A binder for this AAA family ATPase from Shewanella faces a mixed chemical problem. The site is built largely of strands, where greasy side chains lie beside polar backbone groups. Covering the former sheds water favorably, but burying the latter is costly unless they find hydrogen-bond partners.

The target sequence is: MLNRFSGNSLFILDEPEASLSPTRQMTFMATINQLIQKNSQFIIATHSPILLSYPNSTIYRVSEDGFNLINYEETDAYQITQAFLKNPNRMFRELFK

The starting design, a 63-residue minibinder, is: EIILINSKKGKFKLSKEQIIKSAKESFKDTISKSMAKPFVEVLKVLYNDEEVIKAVIKLADEK

Folding the sequences together gives this model.
Amino acid sequence: MLNRFSGNSLFILDEPEASLSPTRQMTFMATINQLIQKNSQFIIATHSPILLSYPNSTIYRVSEDGFNLINYEETDAYQITQAFLKNPNRMFRELFK
Amino acid sequence: EIILINSKKGKFKLSKEQIIKSAKESFKDTISKSMAKPFVEVLKVLYNDEEVIKAVIKLADEK
């Protein structure tokens, strides 16, 4: 009836994190893990460094120049977020020149 | 734009019909027009099935 998430499903999602706090994004990842264990697959378009960190996932960078397999640490989301968390004042100095 | 693919190994088995149905629903209601082509490319890599590929290309073209 409403158990269309009983497993054996393909989920295609476009920026599902758009209205979610970081904590809710972590909860969403736990839900993904539960469904993955029930024979499900996810294809997610996202800019979230939290979702992109999902273990054992595959990441493609999509650009006008093509479609490339990249590592998590190569994503703009990771690079920019990590730089801000390490030293936000340094980032502000570059942004506000 | 970055697409994350989560796949489960082991007991995973989806019919071509289910894959195409999920794609139809997503392209209609969930996926933005600009993301249709990237999602087609990911689906081609993930399933590598001529029938699935033809269906998803058609869906993207109609969007």

Every structure and outcome here is a computed prediction, with no experimental confirmation. Each step makes two substitutions in the template, meaning the best binder so far, and is judged against it, so an outcome belongs to the pair.

Q: Would passing over serine 22 to valine with proline 38 to methionine mean missing a better binder?

A: No, predicted binding falls sharply. Binder Ser22 hydrogen-bonds to the backbone of target Leu10, and binder Pro38 rests on target Val62. Valine lacks the hydroxyl for that bond, but the variant cannot be placed reliably, so the cause is uncertain.

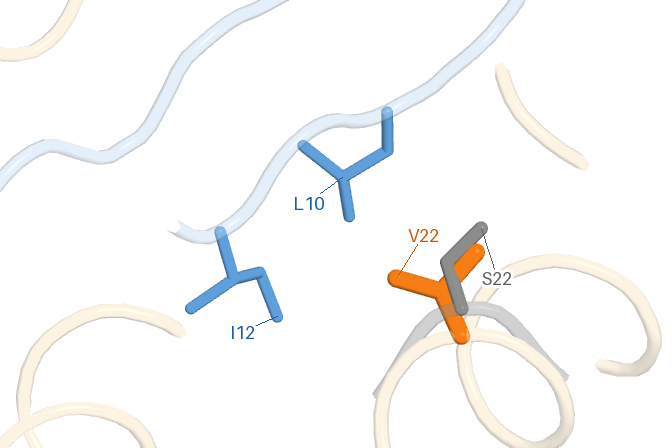
Serine 22 to valine near target Leu10 and Ile12, with the old side chain gray, the new one orange and target residues blue. Each close-up shows one of several predicted models, with close polar atoms joined by dashes; the description keeps to bonds found in a majority of the models.

Q: Does phenylalanine 12 to leucine with leucine 14 to aspartate weaken the interaction?

A: Yes, the modelled interaction weakens. Binder Phe12 lies against target Asn39 and Gln41, and binder Leu14 against target Asn8, Ser9 and Leu10. Both replacements only graze the target, and binder Ser22 loses its hydrogen bond. A carboxylate is probably poor cover for the target's leucine.

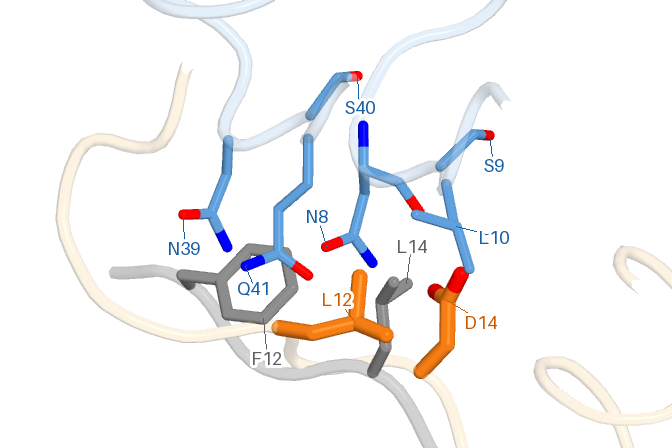
Leucine 14 to aspartate and phenylalanine 12 to leucine, near target Leu10, Asn39 and Gln41.

Q: Is lysine 8 to asparagine with serine 26 to asparagine expected to enhance or reduce affinity?

A: It is expected to reduce it. Binder Asn8 gains a hydrogen bond to the backbone of target Ile36, which lysine hardly reached. Binder Asn26 still touches target Ile12 but loses serine's bond to its backbone, perhaps an unfavorable trade.

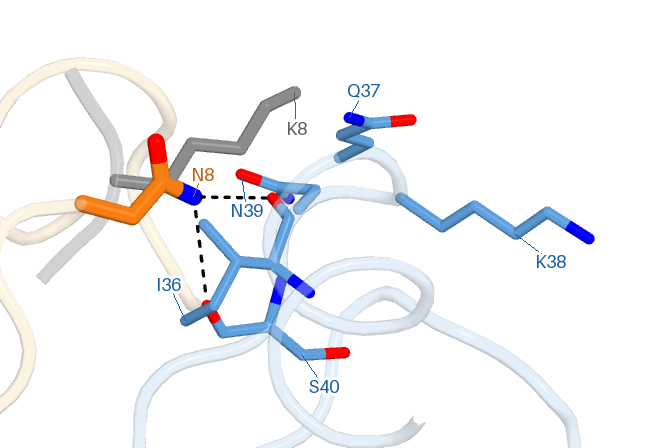
Lysine 8 to asparagine, near target Ile36 and Gln37.

Q: Does glutamate 1 to isoleucine with isoleucine 19 to phenylalanine make a better binder?

A: No, a far worse one is predicted. Binder Glu1 only skims target His47, Tyr60 and Arg61, as binder Ile19 does target Leu10. No dependable arrangement emerges for the variant, and these light contacts do not explain the loss.

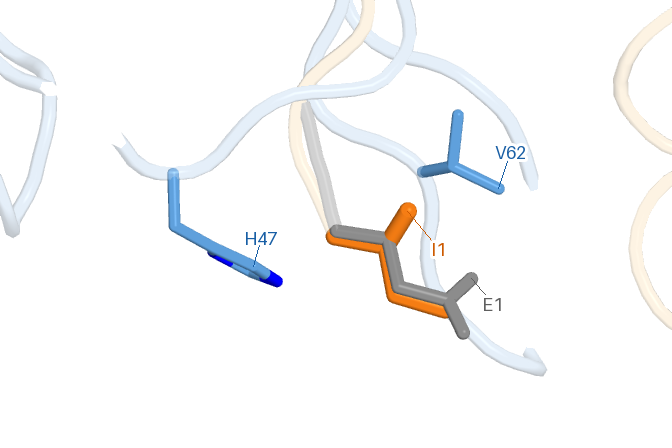
Glutamate 1 to isoleucine, near target His47 and Val62.

Q: Would passing over isoleucine 3 to tyrosine with leucine 4 to valine mean missing a better binder?

A: Yes, predicted binding improves, and this becomes the template. Previously, binder Ile3 touched target Ile44, and binder Leu4 target Thr58. Now binder Tyr3 pairs its backbone with target Thr46, nestles among target Leu52, Ile59, Arg61, Ile70 and Thr75, and hydrogen-bonds to the backbone of target Asp76. Binder Val4 pairs with target Tyr60 and touches target Ala45 and Val62.

The new partners suggest that the strand has slid into a different register, or alignment with its neighbors. Tyrosine plausibly suits it by offering a broad ring with a polar tip, while valine generally favors strands.

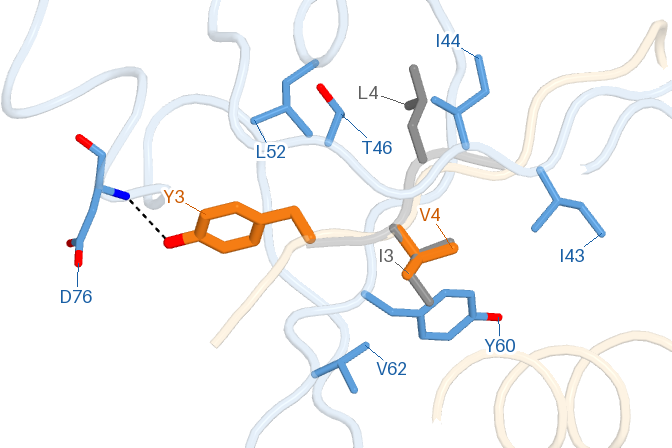
Isoleucine 3 to tyrosine and leucine 4 to valine, near target Thr46, Leu52, Tyr60 and Asp76.

Q: Does isoleucine 5 to tyrosine with serine 26 to glutamine weaken the interaction?

A: Yes, the predicted weakening is large. Binder Tyr5 keeps the backbone pairing with target Ile44 but exchanges target Leu52 for Thr46, Leu51 and Ser57. Binder Gln26 loses serine's bond to target Ile12. Helix contacts also change, so the larger side chains may disturb the fit.

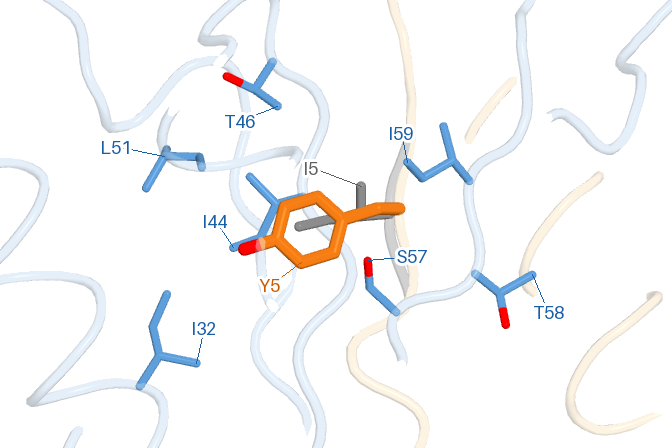
Isoleucine 5 to tyrosine, near target Ile44, Leu51 and Ile59.

Q: Is isoleucine 19 to phenylalanine with serine 26 to tyrosine expected to enhance or reduce affinity?

A: A reduction is expected. Binder Phe19 meets target Leu10 more fully, and binder Tyr26 adds target Phe11. However, binder positions 22 and 26 both lose hydrogen bonds to the target backbone, which the extra packing may not repay.

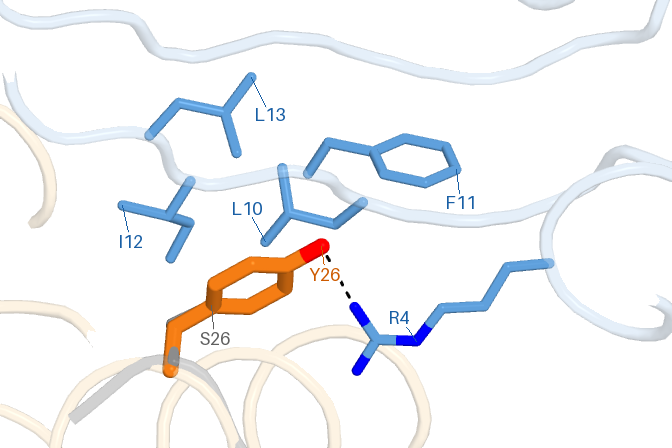
Serine 26 to tyrosine, near target Phe11 and Ile12.

Q: Does tyrosine 3 to lysine with phenylalanine 39 to tyrosine make a better binder?

A: No, it is predicted to be worse. The binder shifts, with its Lys3 pairing with target Ile44 and its Glu1 taking over target Thr46. Binder Tyr39 adds hydrogen bonds to the backbone of target Leu13 and Ala45, but binder Ile2 loses packing. The ring at position 3 may help hold the register.

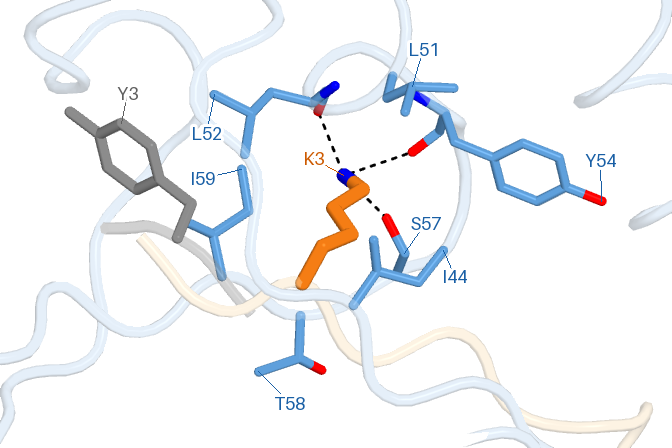
Tyrosine 3 to lysine near target Ile44, Leu52 and Ser57, with the old binder overlaid on the new pose.

Q: Would passing over valine 4 to isoleucine with isoleucine 5 to leucine mean missing a better binder?

A: No, predicted binding is about the same, and the template stays. Binder Ile4 keeps valine's partners. Binder Leu5 still pairs with target Ile44 and touches target Leu52, while its other packing moves to target Ser57. These similar aliphatic shapes seem tolerated together.

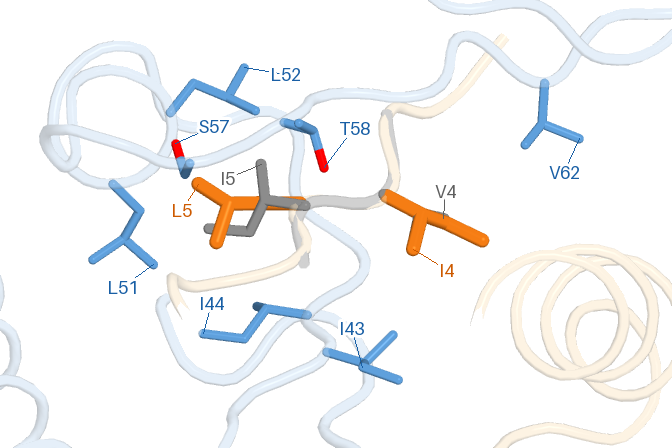
Isoleucine 5 to leucine and valine 4 to isoleucine, near target Ile44, Leu52 and Val62.

Q: Does glutamate 1 to lysine with phenylalanine 39 to glutamine weaken the interaction?

A: Yes, the computed interaction is far weaker. Binder Glu1 sits against target Arg61 and near target Asp76, so reversing its charge could cut either way. Binder Phe39 covers target Ile12, Asp14, Ile43 and Ala45, a mostly nonpolar patch that glutamine probably suits poorly. The variant has no trustworthy placement to confirm this.

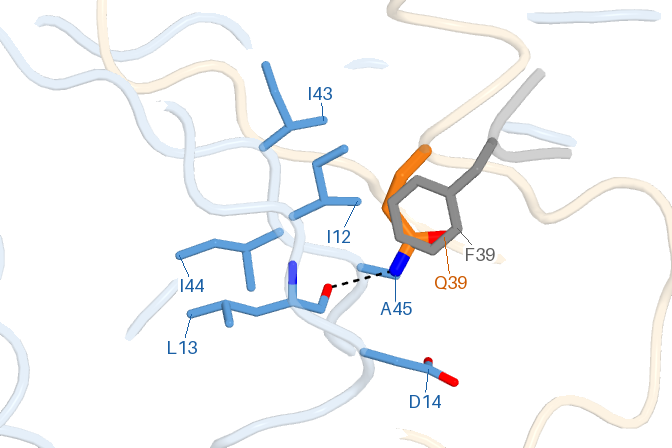
Phenylalanine 39 to glutamine, near target Ile12, Ile43 and Ala45.

Q: Is lysine 9 to tyrosine with threonine 30 to phenylalanine expected to enhance or reduce affinity?

A: Affinity is expected to drop. Binder Tyr9 touches target Ile36 and Asn56 but gives up lysine's hydrogen bond to the backbone of target Gln37. Binder Phe30 reaches target Met1, Arg4 and Leu13, whereas threonine made little contact. With so much gained, the contacts do not readily explain the decline.

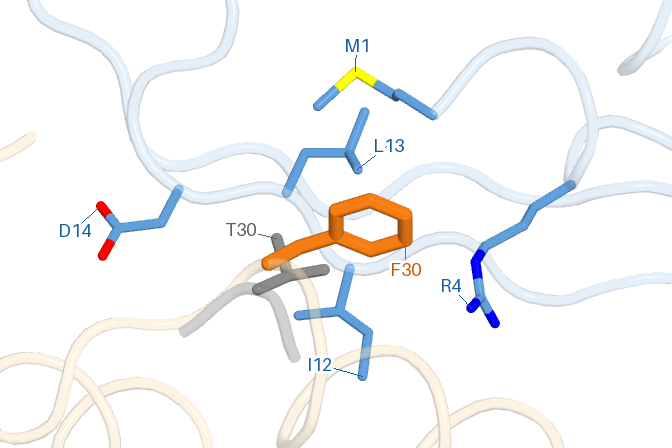
Threonine 30 to phenylalanine, near target Met1, Arg4 and Leu13.

Q: Does alanine 23 to valine with leucine 46 to isoleucine make a better binder?

A: Yes, a better one is predicted, and both substitutions join the template. Binder Val23 settles on target Ile12, which alanine only brushed. Binder Ile46 keeps target Ile43 and Tyr60, which also gain contact with binder Tyr47 and Val42, respectively. Snugger nonpolar packing may be the reason, although binder Ser26 loses its hydrogen bond.

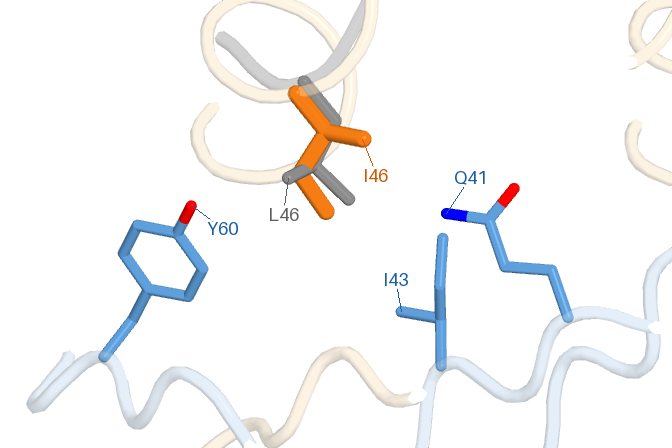
Leucine 46 to isoleucine, near target Ile43 and Tyr60.

Q: Would passing over valine 42 to leucine with valine 45 to isoleucine mean missing a better binder?

A: No, predicted binding declines. Binder Leu42 keeps target Tyr60 and adds target Phe67, but binder Ile45 largely loses valine's contact with that phenylalanine. Binder Tyr47 also leaves target Ile43, suggesting that extra bulk unsettles this helix face.

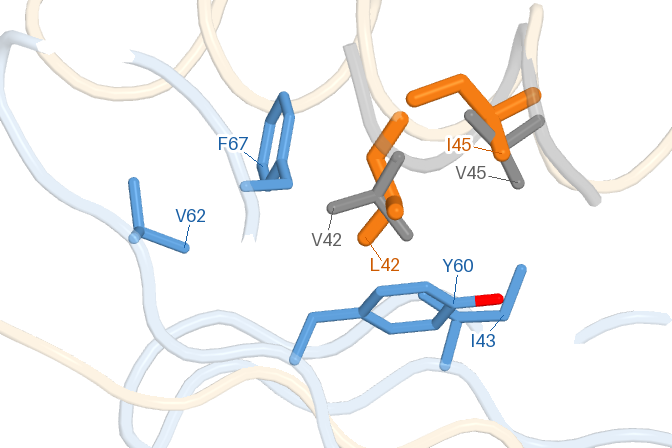
Valine 42 to leucine and valine 45 to isoleucine, near target Tyr60 and Phe67.

Q: Does isoleucine 2 to valine with asparagine 6 to tyrosine weaken the interaction?

A: No, the modelled interaction is essentially unaffected, and the template stays. Binder Val2 loses packing against target Glu15, Ala45, Thr46 and His47, while binder Tyr6 gains it against target Gln41 and Ile43. Both keep their backbone pairing, and the changes may cancel.

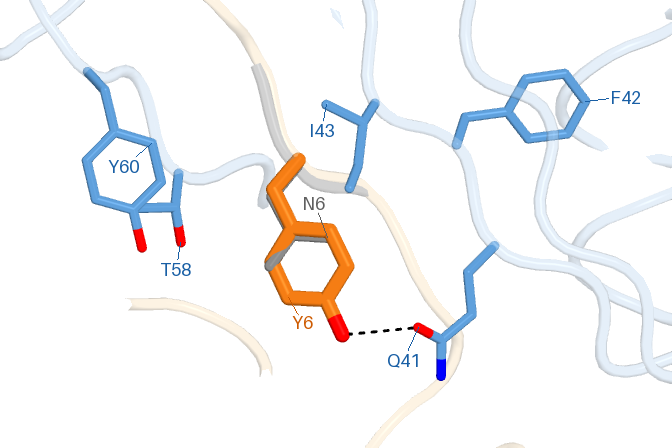
Asparagine 6 to tyrosine, near target Gln41, Ile43 and Thr58.

Q: Is glutamate 1 to methionine with valine 23 to tyrosine expected to enhance or reduce affinity?

A: Lower affinity is expected. In this template, binder Glu1 forms a salt bridge with target Arg61 and a backbone hydrogen bond to target His47, and methionine loses both. Binder Tyr23, like valine, touches only target Ile12, so its bulk seems to offer little compensation.

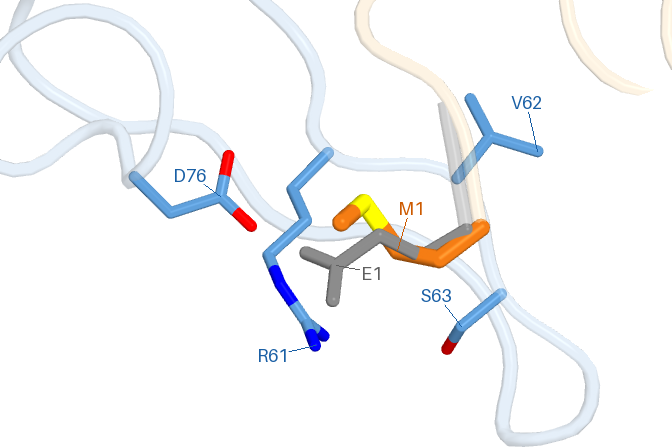
Glutamate 1 to methionine, near target Arg61, Ser63 and Asp76.

Q: Does tyrosine 3 to isoleucine with valine 4 to leucine make a better binder?

A: No, restoring these starting residues gives a far worse predicted binder. Binder position 3 switches its backbone pairing from target Thr46 to Tyr60, and position 4 from target Tyr60 to Ile44. The strand appears to slip by one residue, and tyrosine's bond to target Asp76 is gone.

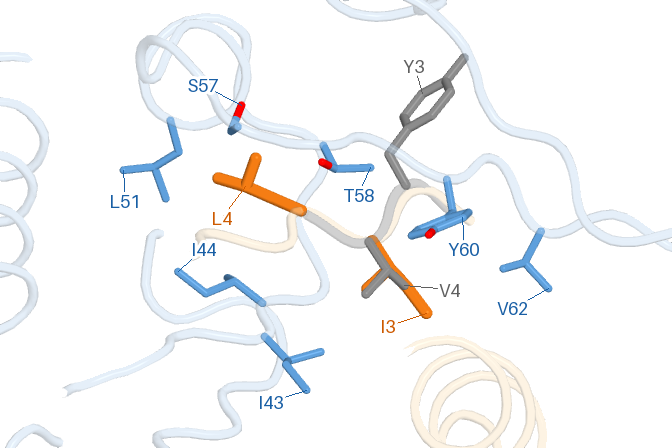
Tyrosine 3 to isoleucine and valine 4 to leucine, near target Ile44, Tyr60 and Val62.

Q: Would passing over isoleucine 31 to lysine with valine 42 to isoleucine mean missing a better binder?

A: No, computed binding drops steeply. Binder Ile31 covers target Ile12, whereas lysine merely brushes target Asp14 and Ala18, and neighboring binder Ser32 loses its backbone bond to that aspartate. Binder Ile42 adds target Phe67, as leucine did. Uncovering nonpolar surface and crowding the helix are both possible causes.

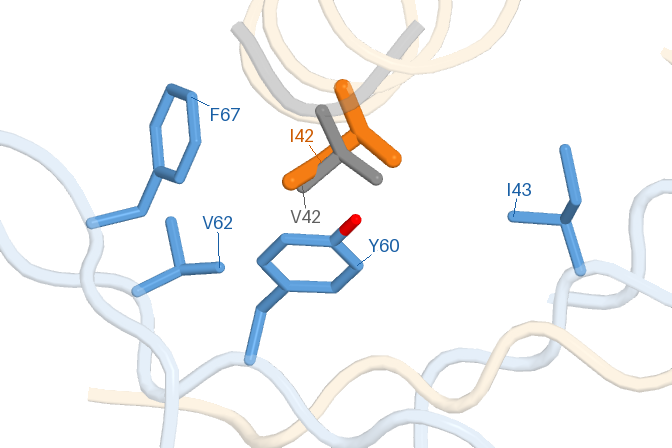
Valine 42 to isoleucine, near target Tyr60 and Phe67.

Q: Does valine 4 to leucine with lysine 9 to tryptophan weaken the interaction?

A: Yes, it is predicted to weaken greatly. Binder Leu4 keeps valine's partners and adds target Val62, while binder Trp9 leans on target Ile36, which lysine only skimmed. The cost may lie elsewhere, since binder Ser7 and Gln18 lose hydrogen bonds to target Ser57 and Asn8, respectively.

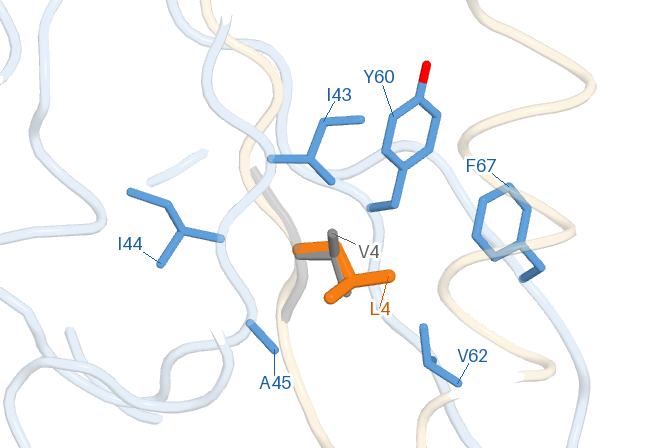
Valine 4 to leucine, near target Ala45, Val62 and Phe67.

Q: Is valine 4 to leucine with methionine 35 to isoleucine expected to enhance or reduce affinity?

A: A large reduction is expected. Binder Leu4 adds packing against target Tyr60 and Val62, and binder Ile35 keeps methionine's contact with target Asp14. Binder Ser7 again loses its bond to target Ser57. The recurrence suggests that leucine disturbs the strand, though it is never tested alone.

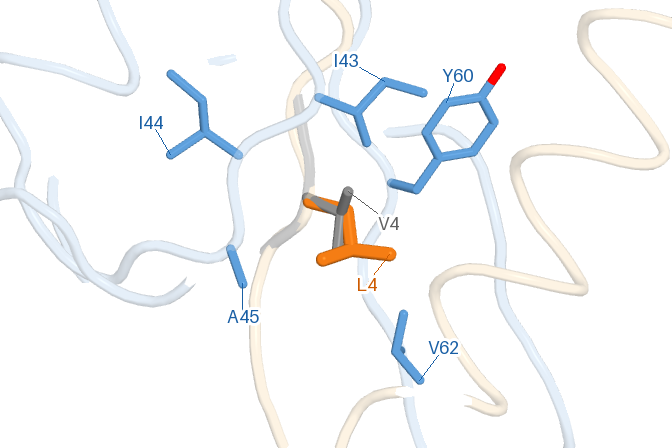
Valine 4 to leucine, near target Ala45, Tyr60 and Val62.

The best design carries isoleucine 3 to tyrosine, leucine 4 to valine, alanine 23 to valine and leucine 46 to isoleucine. It is predicted to bind far better than the starting design, with a confidently modelled interface.

Its sequence is: EIYVINSKKGKFKLSKEQIIKSVKESFKDTISKSMAKPFVEVLKVIYNDEEVIKAVIKLADEK

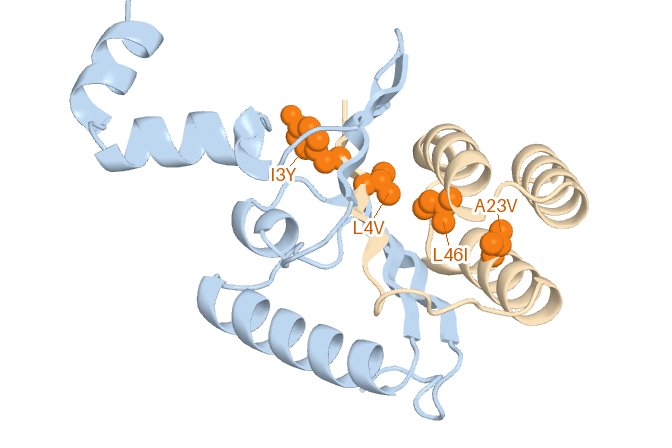
The final complex, with the target pale blue, the binder pale orange and side chains that differ from the start as orange spheres.

The predictions favor a binder strand, positions 2 to 7, whose backbone pairs alternately with target Val62, Tyr60 and Thr58 on one side and target Thr46, Ile44 and Phe42 on the other. Along it, they favor tyrosine at 3, a residue branched near the backbone such as valine at 4, and an aliphatic side chain at 5. Just before it, binder Glu1 offers a charge partner to target Arg61.

Elsewhere, they favor closely fitted nonpolar cover: binder Val23, Ile31, Phe39 and Leu43 around target Ile12, binder Leu14 and Tyr47 on target Leu10, and binder Val42, Val45 and Ile46 across target Ile43, Tyr60 and Phe67. Binder Ser22 and Ser32 supply small hydrogen-bonding groups for the target's Leu10 backbone and Asp14.

With the caution that every substitution comes paired, the predictions argue against leucine at binder position 4, losing the ring at 3, charged or strongly polar residues at 14, 31 and 39, and extra bulk at 26 and 42. Several variants gain contacts yet fare worse, so preserving the strand's register and the existing fit appears to matter more than adding size.